Antibody Fv replacements against a KTSC domain-containing protein

The starting design is an antibody Fv with no reliably defined position on its target, a KTSC domain-containing protein. All structures and binding outcomes here are computed from modeled complexes, not measured.

Target sequence: MPDIQSIERIISIEFSDIVEGTEIVHNKLRIFLKENSFVDIWFSEKIKGRYAYHWDRRNIDDKFYRYDNIPHKKWRSIKTYPHHFHNGSSRKEDTKESDISNDIAGVRRFFSFIKKKIEID

Starting design: VH: QVQLVQSGAEVKKPGASVKVSCKASGYTFTNYPINWVRQAPGQGLEWMGWISTNSNKPNYAQKVQGRVTMTADTSTSTAYMDLRSLRSDDTAVYYCARLTHLPKEWGMDVWGQGTTVTVSS VL: DIVMTQTPLSLSVTPGQPASISCKSSQSLLKGGGDNFLYWYLQKPGQPPQLLIYKASNRASGVPDRFSGSGSGTDFTLKISRVEAEDVGIYYCMQLSVEPYTFGQGTKVEIK

The predicted pose of the binder on its target:
């Protein structure tokens, strides 16, 4: 699993067009986006390989976009269990299959999705 | 105020080791990687690597790989650089510098005062 | 490794006159956001390096407006519009785009 400071550096260089700043609190990395939304990335200290990527866009389109591998009985039927994607809002949340992993490639895929979404809007 | 304070000058013989300390104050130590840069007399600056102050994981320049150990002690907010099997061409001023993650700045913005290491027979 | 090449290696300048320093990189430092990961440092006599310019053209906090950076890709320039006595020292360009991070050879600026 990649180091949080290594991820911070990669995101800040490779996605400098959308990143405003970053902050680390304990084992969580917060990335402030220029559009005035944020991304939280964390890796569990207690459960090896457990992670979440959370893009909070609720102040803009009332949605958030989250990839994690947190097991939950509700989502056992998803093909990629326990990996899953959340596409939700302040009032509603949907859960979908996830192909996002807990490595550099996964971080790049998540940020590529963000960049494409910002460009379409 | 943000500062990095380094340990004092060292005189060593070839084959010995030196350990330089770099104590941070005025900011959250675990949020900013510490880089090590050296400068031989009358020469330019040479990057040696960096230590993740979050995970204590080092990243070494290939040129010094195998002879250097970089560590971080979060309880004392202190980074260390240990250089082994010293040679006369290791004579230099050794600097620590933090790498920023604040909005709009990605650079080594705060440097220690430098530690002179002299290796002579 | 990205090689950073500075010219000239030495300048002797009359106070109040302009100075210009070139830095060329062996690979492009430009990233997808239009940012160039090129940095300028001044090392005054007896001091550690201090940041002057970040991302090719942005002045660091507290840096006088007589300092300006320009360029993109592989070619960069630092200009001092009116050199003052306090500007004496060695100027370095540095890239932060790819490890290992590398510096130019330095340009020594002196007052004549």
């Amino acid at each position: 699993m990649p180091d949080i400071q290594s991820i911070e550096r990669i995101i800040s260089i490779e996605f400098s067009d959308i990143v405003e700043g970053t902050e680390i609190v304990h084992n969580k990395l917060r990335i402030f986006l220029k559009e005035n939304s944020f991304v939280d990335i964390w890796f569990s200290e207690k459960i090896k390989g457990r992670y979440a990527y959370h893009w909070d866009r609720r102040n803009i389109d009332d949605k958030f976009y989250r990839y994690d591998n947190i097991p939950h009985k509700k989502w056992r039927s998803i093909k990629t269990y326990p990996h899953h994607f959340h596409n939700g809002s302040s009032r509603k949340e949907d859960t979908k299959e996830s192909d996002i992993s807990n490595d550099i490639a996964g971080v790049r895929r998540f940020f590529s999705f963000i960049k494409k979404k910002i460009e379409i809007d | 105020q943000v500062q990095l304070v380094q340990s004092g000058a060292e005189v060593k013989k070839p084959g010995a080791s030196v350990k330089v300390s770099c104590k941070a104050s005025g900011y959250t130590f675990t949020n900013y990687p510490i880089n090590w840069v050296r400068q031989a007399p009358g020469q330019g600056l040479e990057w040696m690597g960096w230590i993740s102050t979050n995970s204590n994981k080092p990243n070494y320049a290939q040129k010094v790989q195998g002879r250097v150990t970089m560590t971080a002690d979060t309880s004392t907010s202190t980074a260390y650089m240990d250089l082994r099997s010293l040679r006369s061409d290791d004579t230099a001023v050794y600097y620590c510098a933090r790498l920023t993650h604040l909005p709009k700045e990605w650079g080594m913005d705060v440097w220690g005062q430098g530690t002179t290491v002299t290796v002579s027979s | 490794d990205i090689v950073m090449t500075q010219t000239p290696l030495s300048l002797s300048v009359t106070p109040g006159q302009p100075a210009s320093i070139s830095c060329k990189s062996s690979q492009s430092l430009l990233k997808g956001g239009g940012d160039n990961f090129l940095y300028w440092y001044l090392q005054k006599p007896g001091q550690p390096p201090q940041l002057l310019i970040y991302k090719a053209s942005n002045r660091a906090s507290g840096v006088p407006d007589r300092f300006s950076g320009s360029g993109s890709g592989t070619d960069f320039t630092l200009k001092i519009s009116r050199v003052e006595a306090e500007d004496v020292g060695i100027y370095y360009c540095m890239q932060l785009s790819v490890e290992p991070y590398t510096f130019g050879q330095g340009t020594k600026v002196e007052i004549k």

Numbering is sequential along each chain, not by an antibody scheme. Binder residues are marked VH or VL, and the rest are the target's. Each design is built on the best one so far, which I call the template.

1. VH Thr53Tyr replaces a CDR-H2 threonine whose contacts are unknown, given the uncertain starting pose. Judged against the template, it confers diminished predicted binding. The placement stays unresolved, so I can't tell whether the added bulk is responsible.

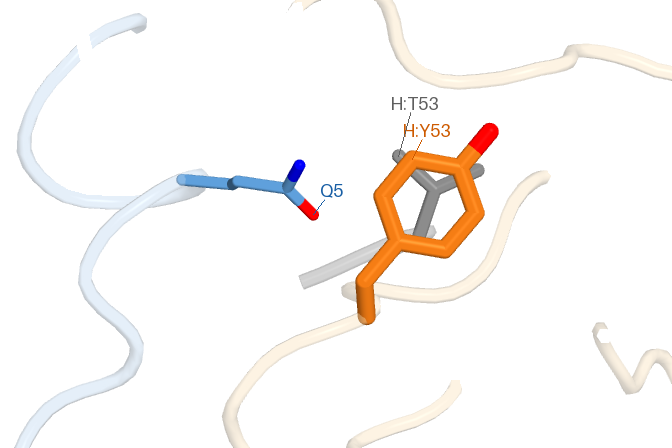
VH Thr53Tyr with target Gln5, showing the old side chain in gray, the new one in orange and the target in blue. Dashes in these pictures mark polar contacts in a single prediction; the text counts only contacts that most of the models share.

2. VH Ser52Leu/His101Tyr enlarges two polar residues in CDR-H2 and CDR-H3, neither with an established partner. Checked in silico, the pair looks like a downgrade. No dependable pose emerges, and the two effects can't be separated.

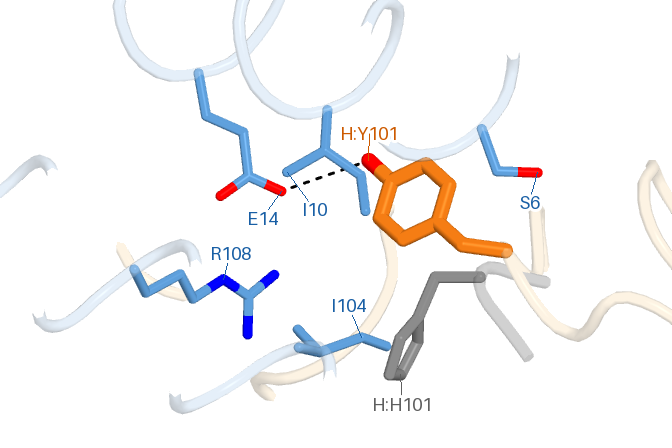
VH His101Tyr with target Ser6, Ile10 and Glu14, the old binder overlaid on the new pose.

3. VH Thr53Leu/His101Ser makes CDR-H2 more hydrophobic and trims a CDR-H3 side chain, both at sites without assignable contacts. Relative to the template, predicted binding deteriorates. The model is too uncertain to say why.

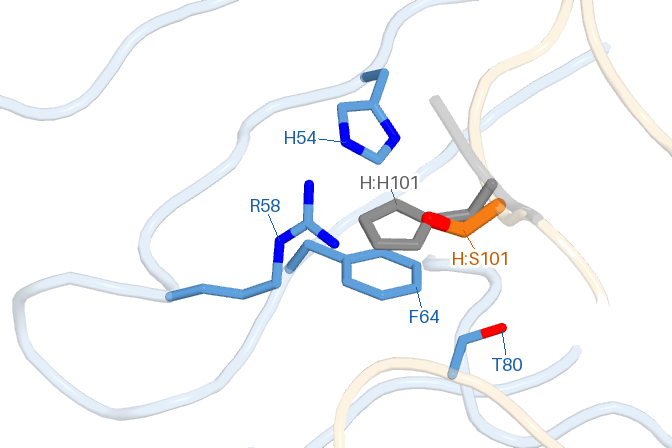
VH His101Ser with target His54, Arg58 and Phe64, the old binder overlaid on the new pose.

4. VH Pro103Arg puts a flexible cation in place of a CDR-H3 proline with no known partner. Against the template, it confers weaker modeled binding. Losing proline's backbone restraint might matter, but there is no trustworthy pose to support that.

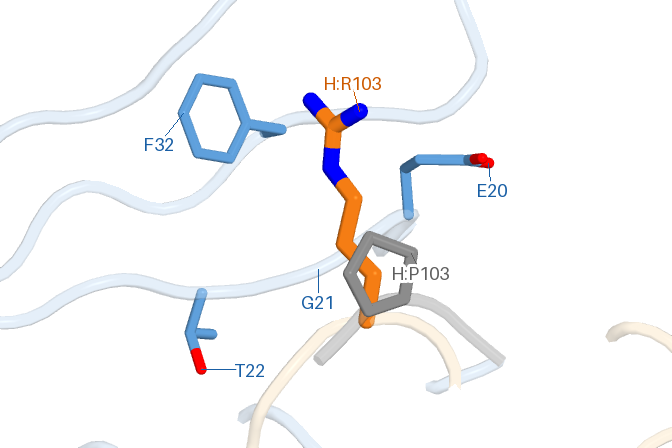
VH Pro103Arg with target Glu20, Gly21, Thr22 and Phe32.

5. VH Trp50Leu shrinks a CDR-H2 aromatic whose contacts are undetermined. In silico, this looks like a downgrade. Leucine offers less packing surface, though with the Fv still unplaced that explanation is a guess.

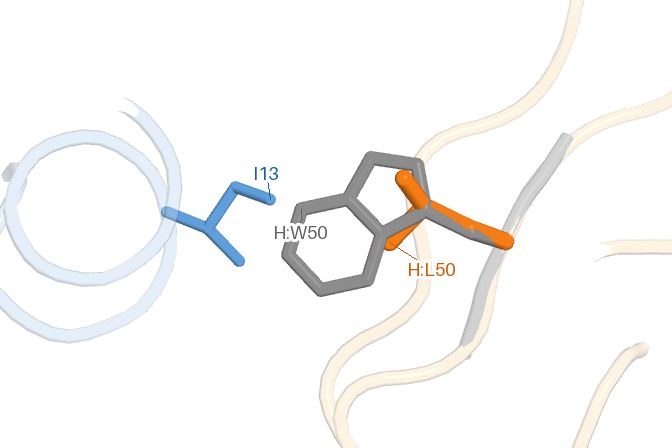
VH Trp50Leu with target Ile13, the old binder overlaid on the new pose.

6. VH Ser52Leu/VL Asp35Glu removes a CDR-H2 hydroxyl and lengthens a CDR-L1 acid, neither with defined contacts. Relative to the template, computed binding deteriorates, and the pose remains unclear. Both designs containing VH Ser52Leu fare worse, but neither tests it alone.

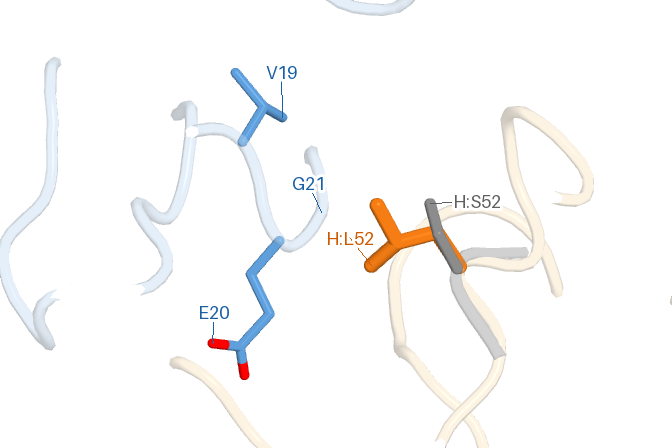
VH Ser52Leu with target Val19, Glu20 and Gly21, the old binder overlaid on the new pose.

7. VH Leu99Asp introduces a charge at the base of CDR-H3, where the leucine has no identifiable partner. Judged against the template, it lowers predicted binding. There are no reliable contacts to explain the drop.

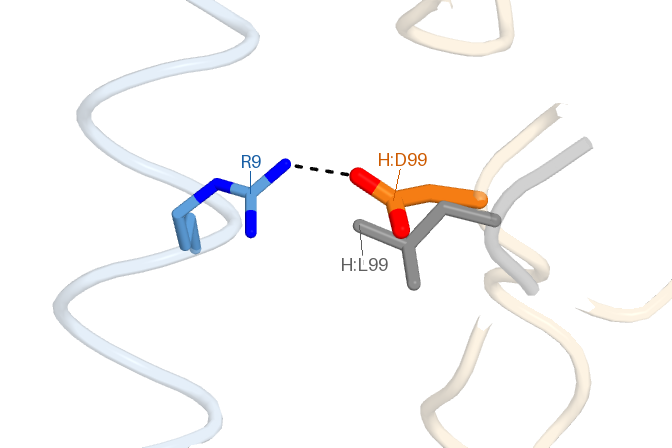
VH Leu99Asp with target Arg9.

8. VH His101Lys/Glu105Lys makes CDR-H3 more positive at two positions whose neighbors on the target are unknown. Checked computationally, it looks like a downgrade. The added charge may be unsuitable, but the docking is too ambiguous to tell.

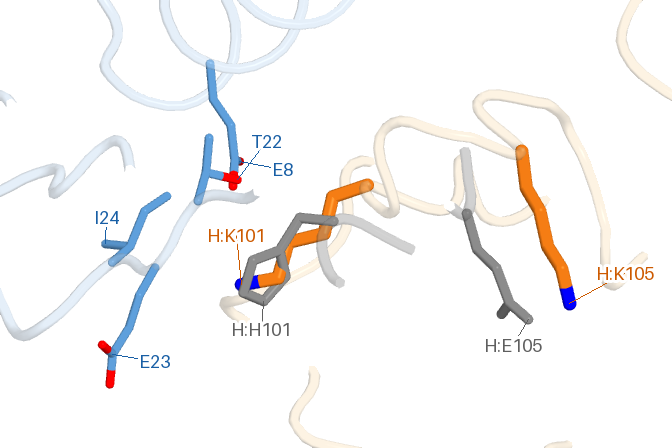
VH His101Lys/Glu105Lys with target Glu8, Thr22, Glu23 and Ile24.

9. VH His101Phe/VL Tyr101Leu removes polar groups from CDR-H3 and CDR-L3, with no established contacts at either site. Relative to the template, predicted binding deteriorates. The model offers no firm pose or explanation, and the starting design remains the template.

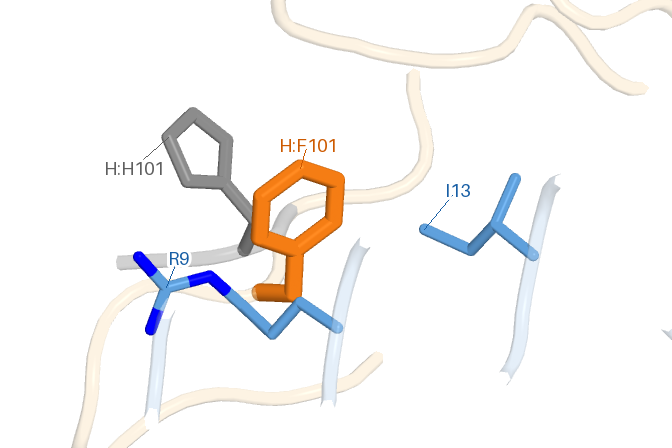
VH His101Phe with target Arg9 and Ile13, the old binder overlaid on the new pose.

10. VL Tyr101Asp swaps that same CDR-L3 tyrosine, its partners unknown, for a short acid. Judged against the template, it confers improved predicted binding. The Fv now takes a defined pose, with VL Asp101 forming a salt bridge to Arg9 on a target helix. Charge pairing probably anchors it, something neither tyrosine nor leucine can offer. This becomes the template.

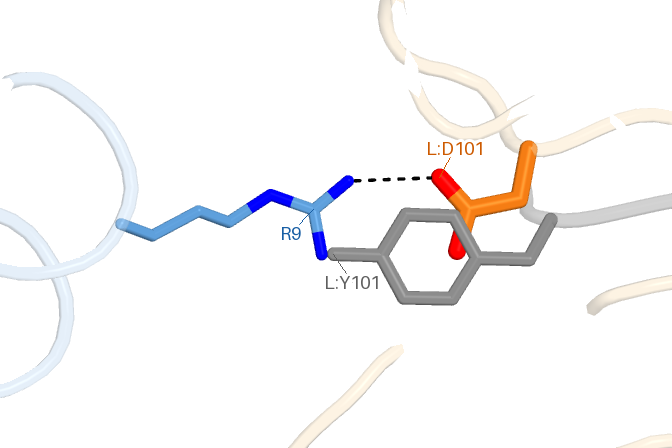
VL Tyr101Asp with target Arg9.

11. VL Gly32Tyr replaces a CDR-L1 glycine that just brushes target Asp17. Checked in silico, it looks like a downgrade, and the defined pose is lost. The loop may need glycine's small size or backbone freedom to approach the target, so the template keeps it.

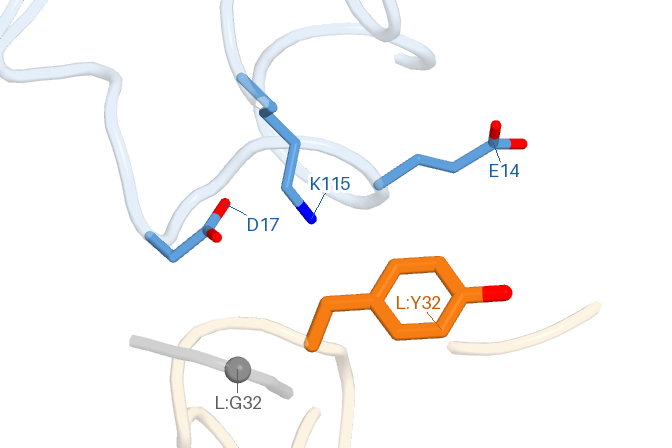
VL Gly32Tyr with target Glu14, Asp17 and Lys115.

12. VL Pro100Gln changes a CDR-L3 proline that makes no consistent contact with the target. Relative to the template, predicted binding improves greatly. The glutamine itself only grazes Arg9, but VL Leu96 now rests against Arg9 and Ile13, and VH Lys104 gains a salt bridge to Glu20, while VL Glu99 loses its bridge to Arg9. The benefit is probably indirect, with proline's removal letting the loop settle differently against the helix. This is the new template.

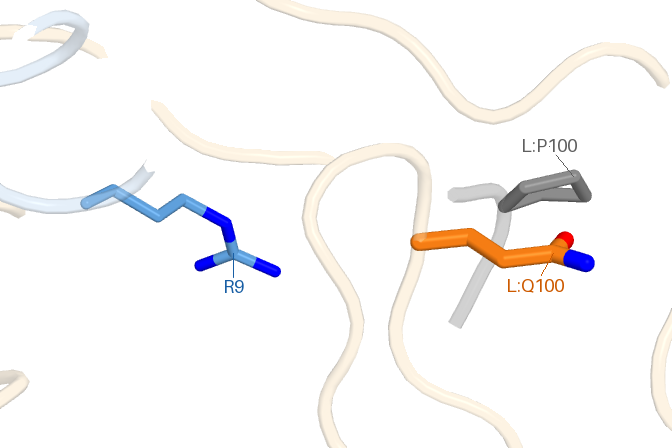
VL Pro100Gln with target Arg9.

13. VH His101Phe/Leu102Arg changes neighbors in CDR-H3, where the histidine lies against Glu8 and the leucine has only a glancing contact with Thr22. Against the template, the pair confers improved modeled binding. VH Phe101 covers Glu8, Arg9 and Ser12 and makes a backbone-to-backbone hydrogen bond with Thr22, while VH Arg102 lies along Glu23 and forms a salt bridge with it. Elsewhere, VH Asn31 engages Ile24 and VH Asn54 meets Ile4, but VH Lys104 lets go of Glu20 and VH Trp106 leaves Glu8. Broader ring packing and a matched charge plausibly outweigh those losses, though neither replacement is tested alone. Both are carried forward.

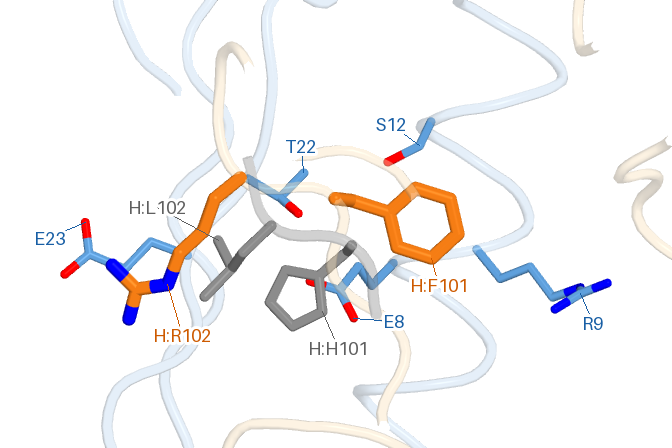
VH His101Phe/Leu102Arg with target Glu8, Arg9, Ser12, Thr22 and Glu23.

14. VH Asn31Tyr replaces a CDR-H1 asparagine that sits against Ile24 and hydrogen-bonds to the backbones of Ile24 and His26. Checked in silico, it looks like a wash. Tyrosine spreads over Ile24, Val25 and His26 and hydrogen-bonds to both the backbone and side chain of His26. Those gains may merely offset the lost bond to Ile24. The template stays as it is.

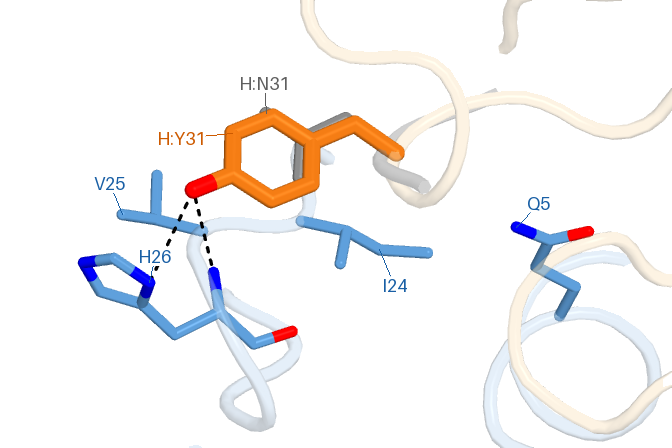
VH Asn31Tyr with target Gln5, Ile24, Val25 and His26.

15. VH Asn54Phe replaces a CDR-H2 asparagine nestled against Ile4 and Gln5. Relative to the template, predicted binding is essentially unchanged. The ring keeps both contacts and reaches Met1 and Asn27, while VH Lys57 loses touch with Asp3. Extra packing near a potentially mobile chain end may be worth little, and the replacement is not kept.

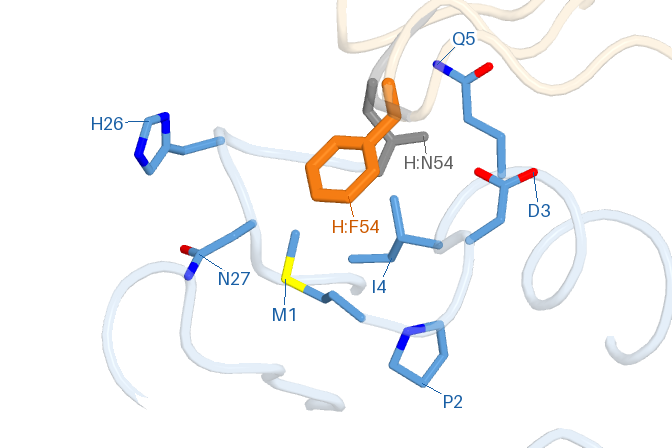
VH Asn54Phe with target Met1, Asp3, Ile4, Gln5 and Asn27.

16. VH Pro33Arg replaces a CDR-H1 proline that rests on Gln5. Judged against the template, it confers sharply diminished predicted binding. The arginine still touches Gln5 and hydrogen-bonds to its backbone and to Ser6, but it puts a positive charge beside Arg9. VH Trp50 loses its packing with Gln5 and Ser6, and VH Ser52 its hydrogen bond to Gln5. Repulsion and crowding likely outweigh the new contacts, which also include VL Asp35 against Ser16 and a bond from the VL Leu96 backbone to Arg9. Proline stays.

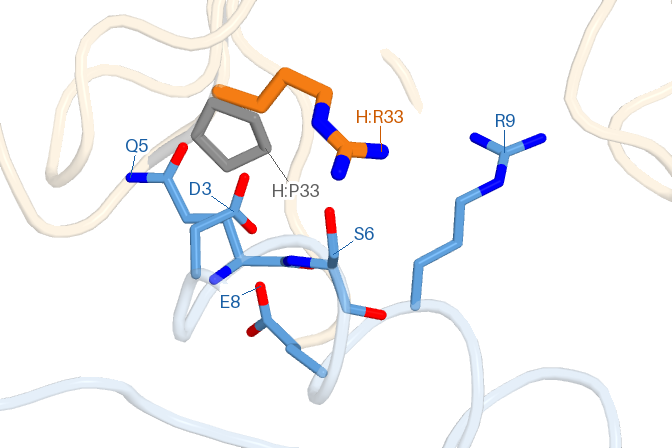
VH Pro33Arg with target Gln5, Ser6 and Arg9.

17. VH Asn31Ser shortens the residue that contacts Ile24 and bonds to the Ile24 and His26 backbones. In silico, it looks like a wash. Serine keeps both Ile24 interactions but drops the His26 bond, which suggests that bond contributes little. The template retains asparagine.

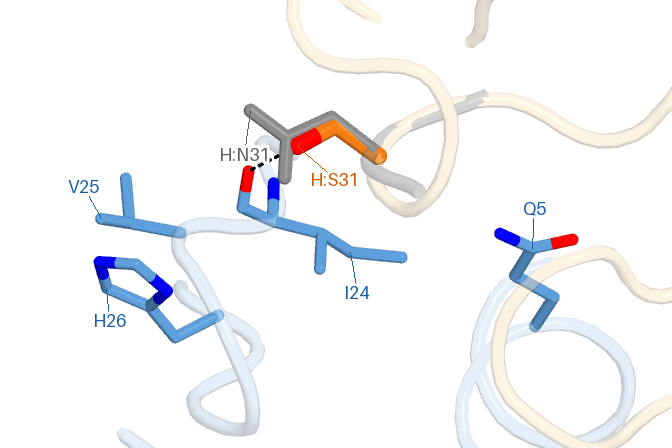
VH Asn31Ser with target Gln5, Ile24, Val25 and His26.

The best overall is design 13, carrying VH His101Phe/Leu102Arg and VL Pro100Gln/Tyr101Asp. It has a confidently modeled interface and is predicted to bind far better than the start.

Final design: VH: QVQLVQSGAEVKKPGASVKVSCKASGYTFTNYPINWVRQAPGQGLEWMGWISTNSNKPNYAQKVQGRVTMTADTSTSTAYMDLRSLRSDDTAVYYCARLTFRPKEWGMDVWGQGTTVTVSS VL: DIVMTQTPLSLSVTPGQPASISCKSSQSLLKGGGDNFLYWYLQKPGQPPQLLIYKASNRASGVPDRFSGSGSGTDFTLKISRVEAEDVGIYYCMQLSVEQDTFGQGTKVEIK

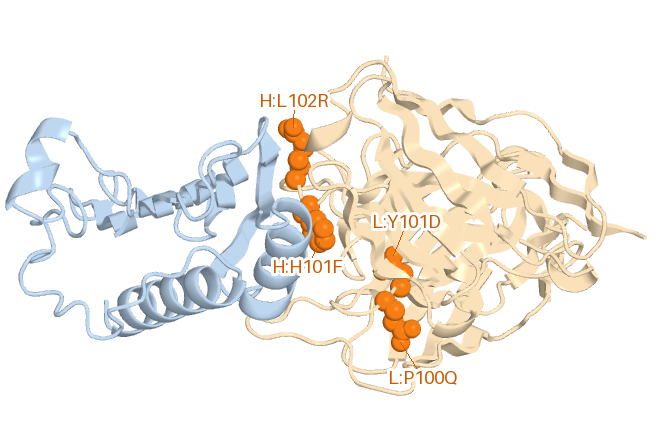
The whole final complex, with the target pale blue, the binder pale orange and side chains that differ from the start as orange spheres.

So what does this target want? The predictions favor a binder organized around helical Arg9, with an acid at VL 101 to pair with it, the VL Ser97 and VL Val98 backbones hydrogen-bonding to it, and VH Trp50 alongside. They strongly prefer glutamine to proline at VL 100, probably for loop shape. In CDR-H3 they favor an aromatic at VH 101 against the helix together with a cation at VH 102 facing Glu23.

Several original residues complete the modeled interface. VH Ser52, VH Thr53 and VH Ser55 offer small hydrogen-bonding side chains to the Asp3 and Gln5 patch. VH Pro103 and VH Trp106 cover the strand around Gly21, VL Phe37 and VL Val98 give Ile13 hydrophobic partners, and VL Asp35 pairs with Lys34.

The predictions argue against a long cation at VH 33, close to Arg9, and a bulky ring at VL 32, where the glycine backbone bonds to Ser16 and Asp17. Aromatics at VH 31 and VH 54 are tolerated, but their extra contacts bring no predicted gain.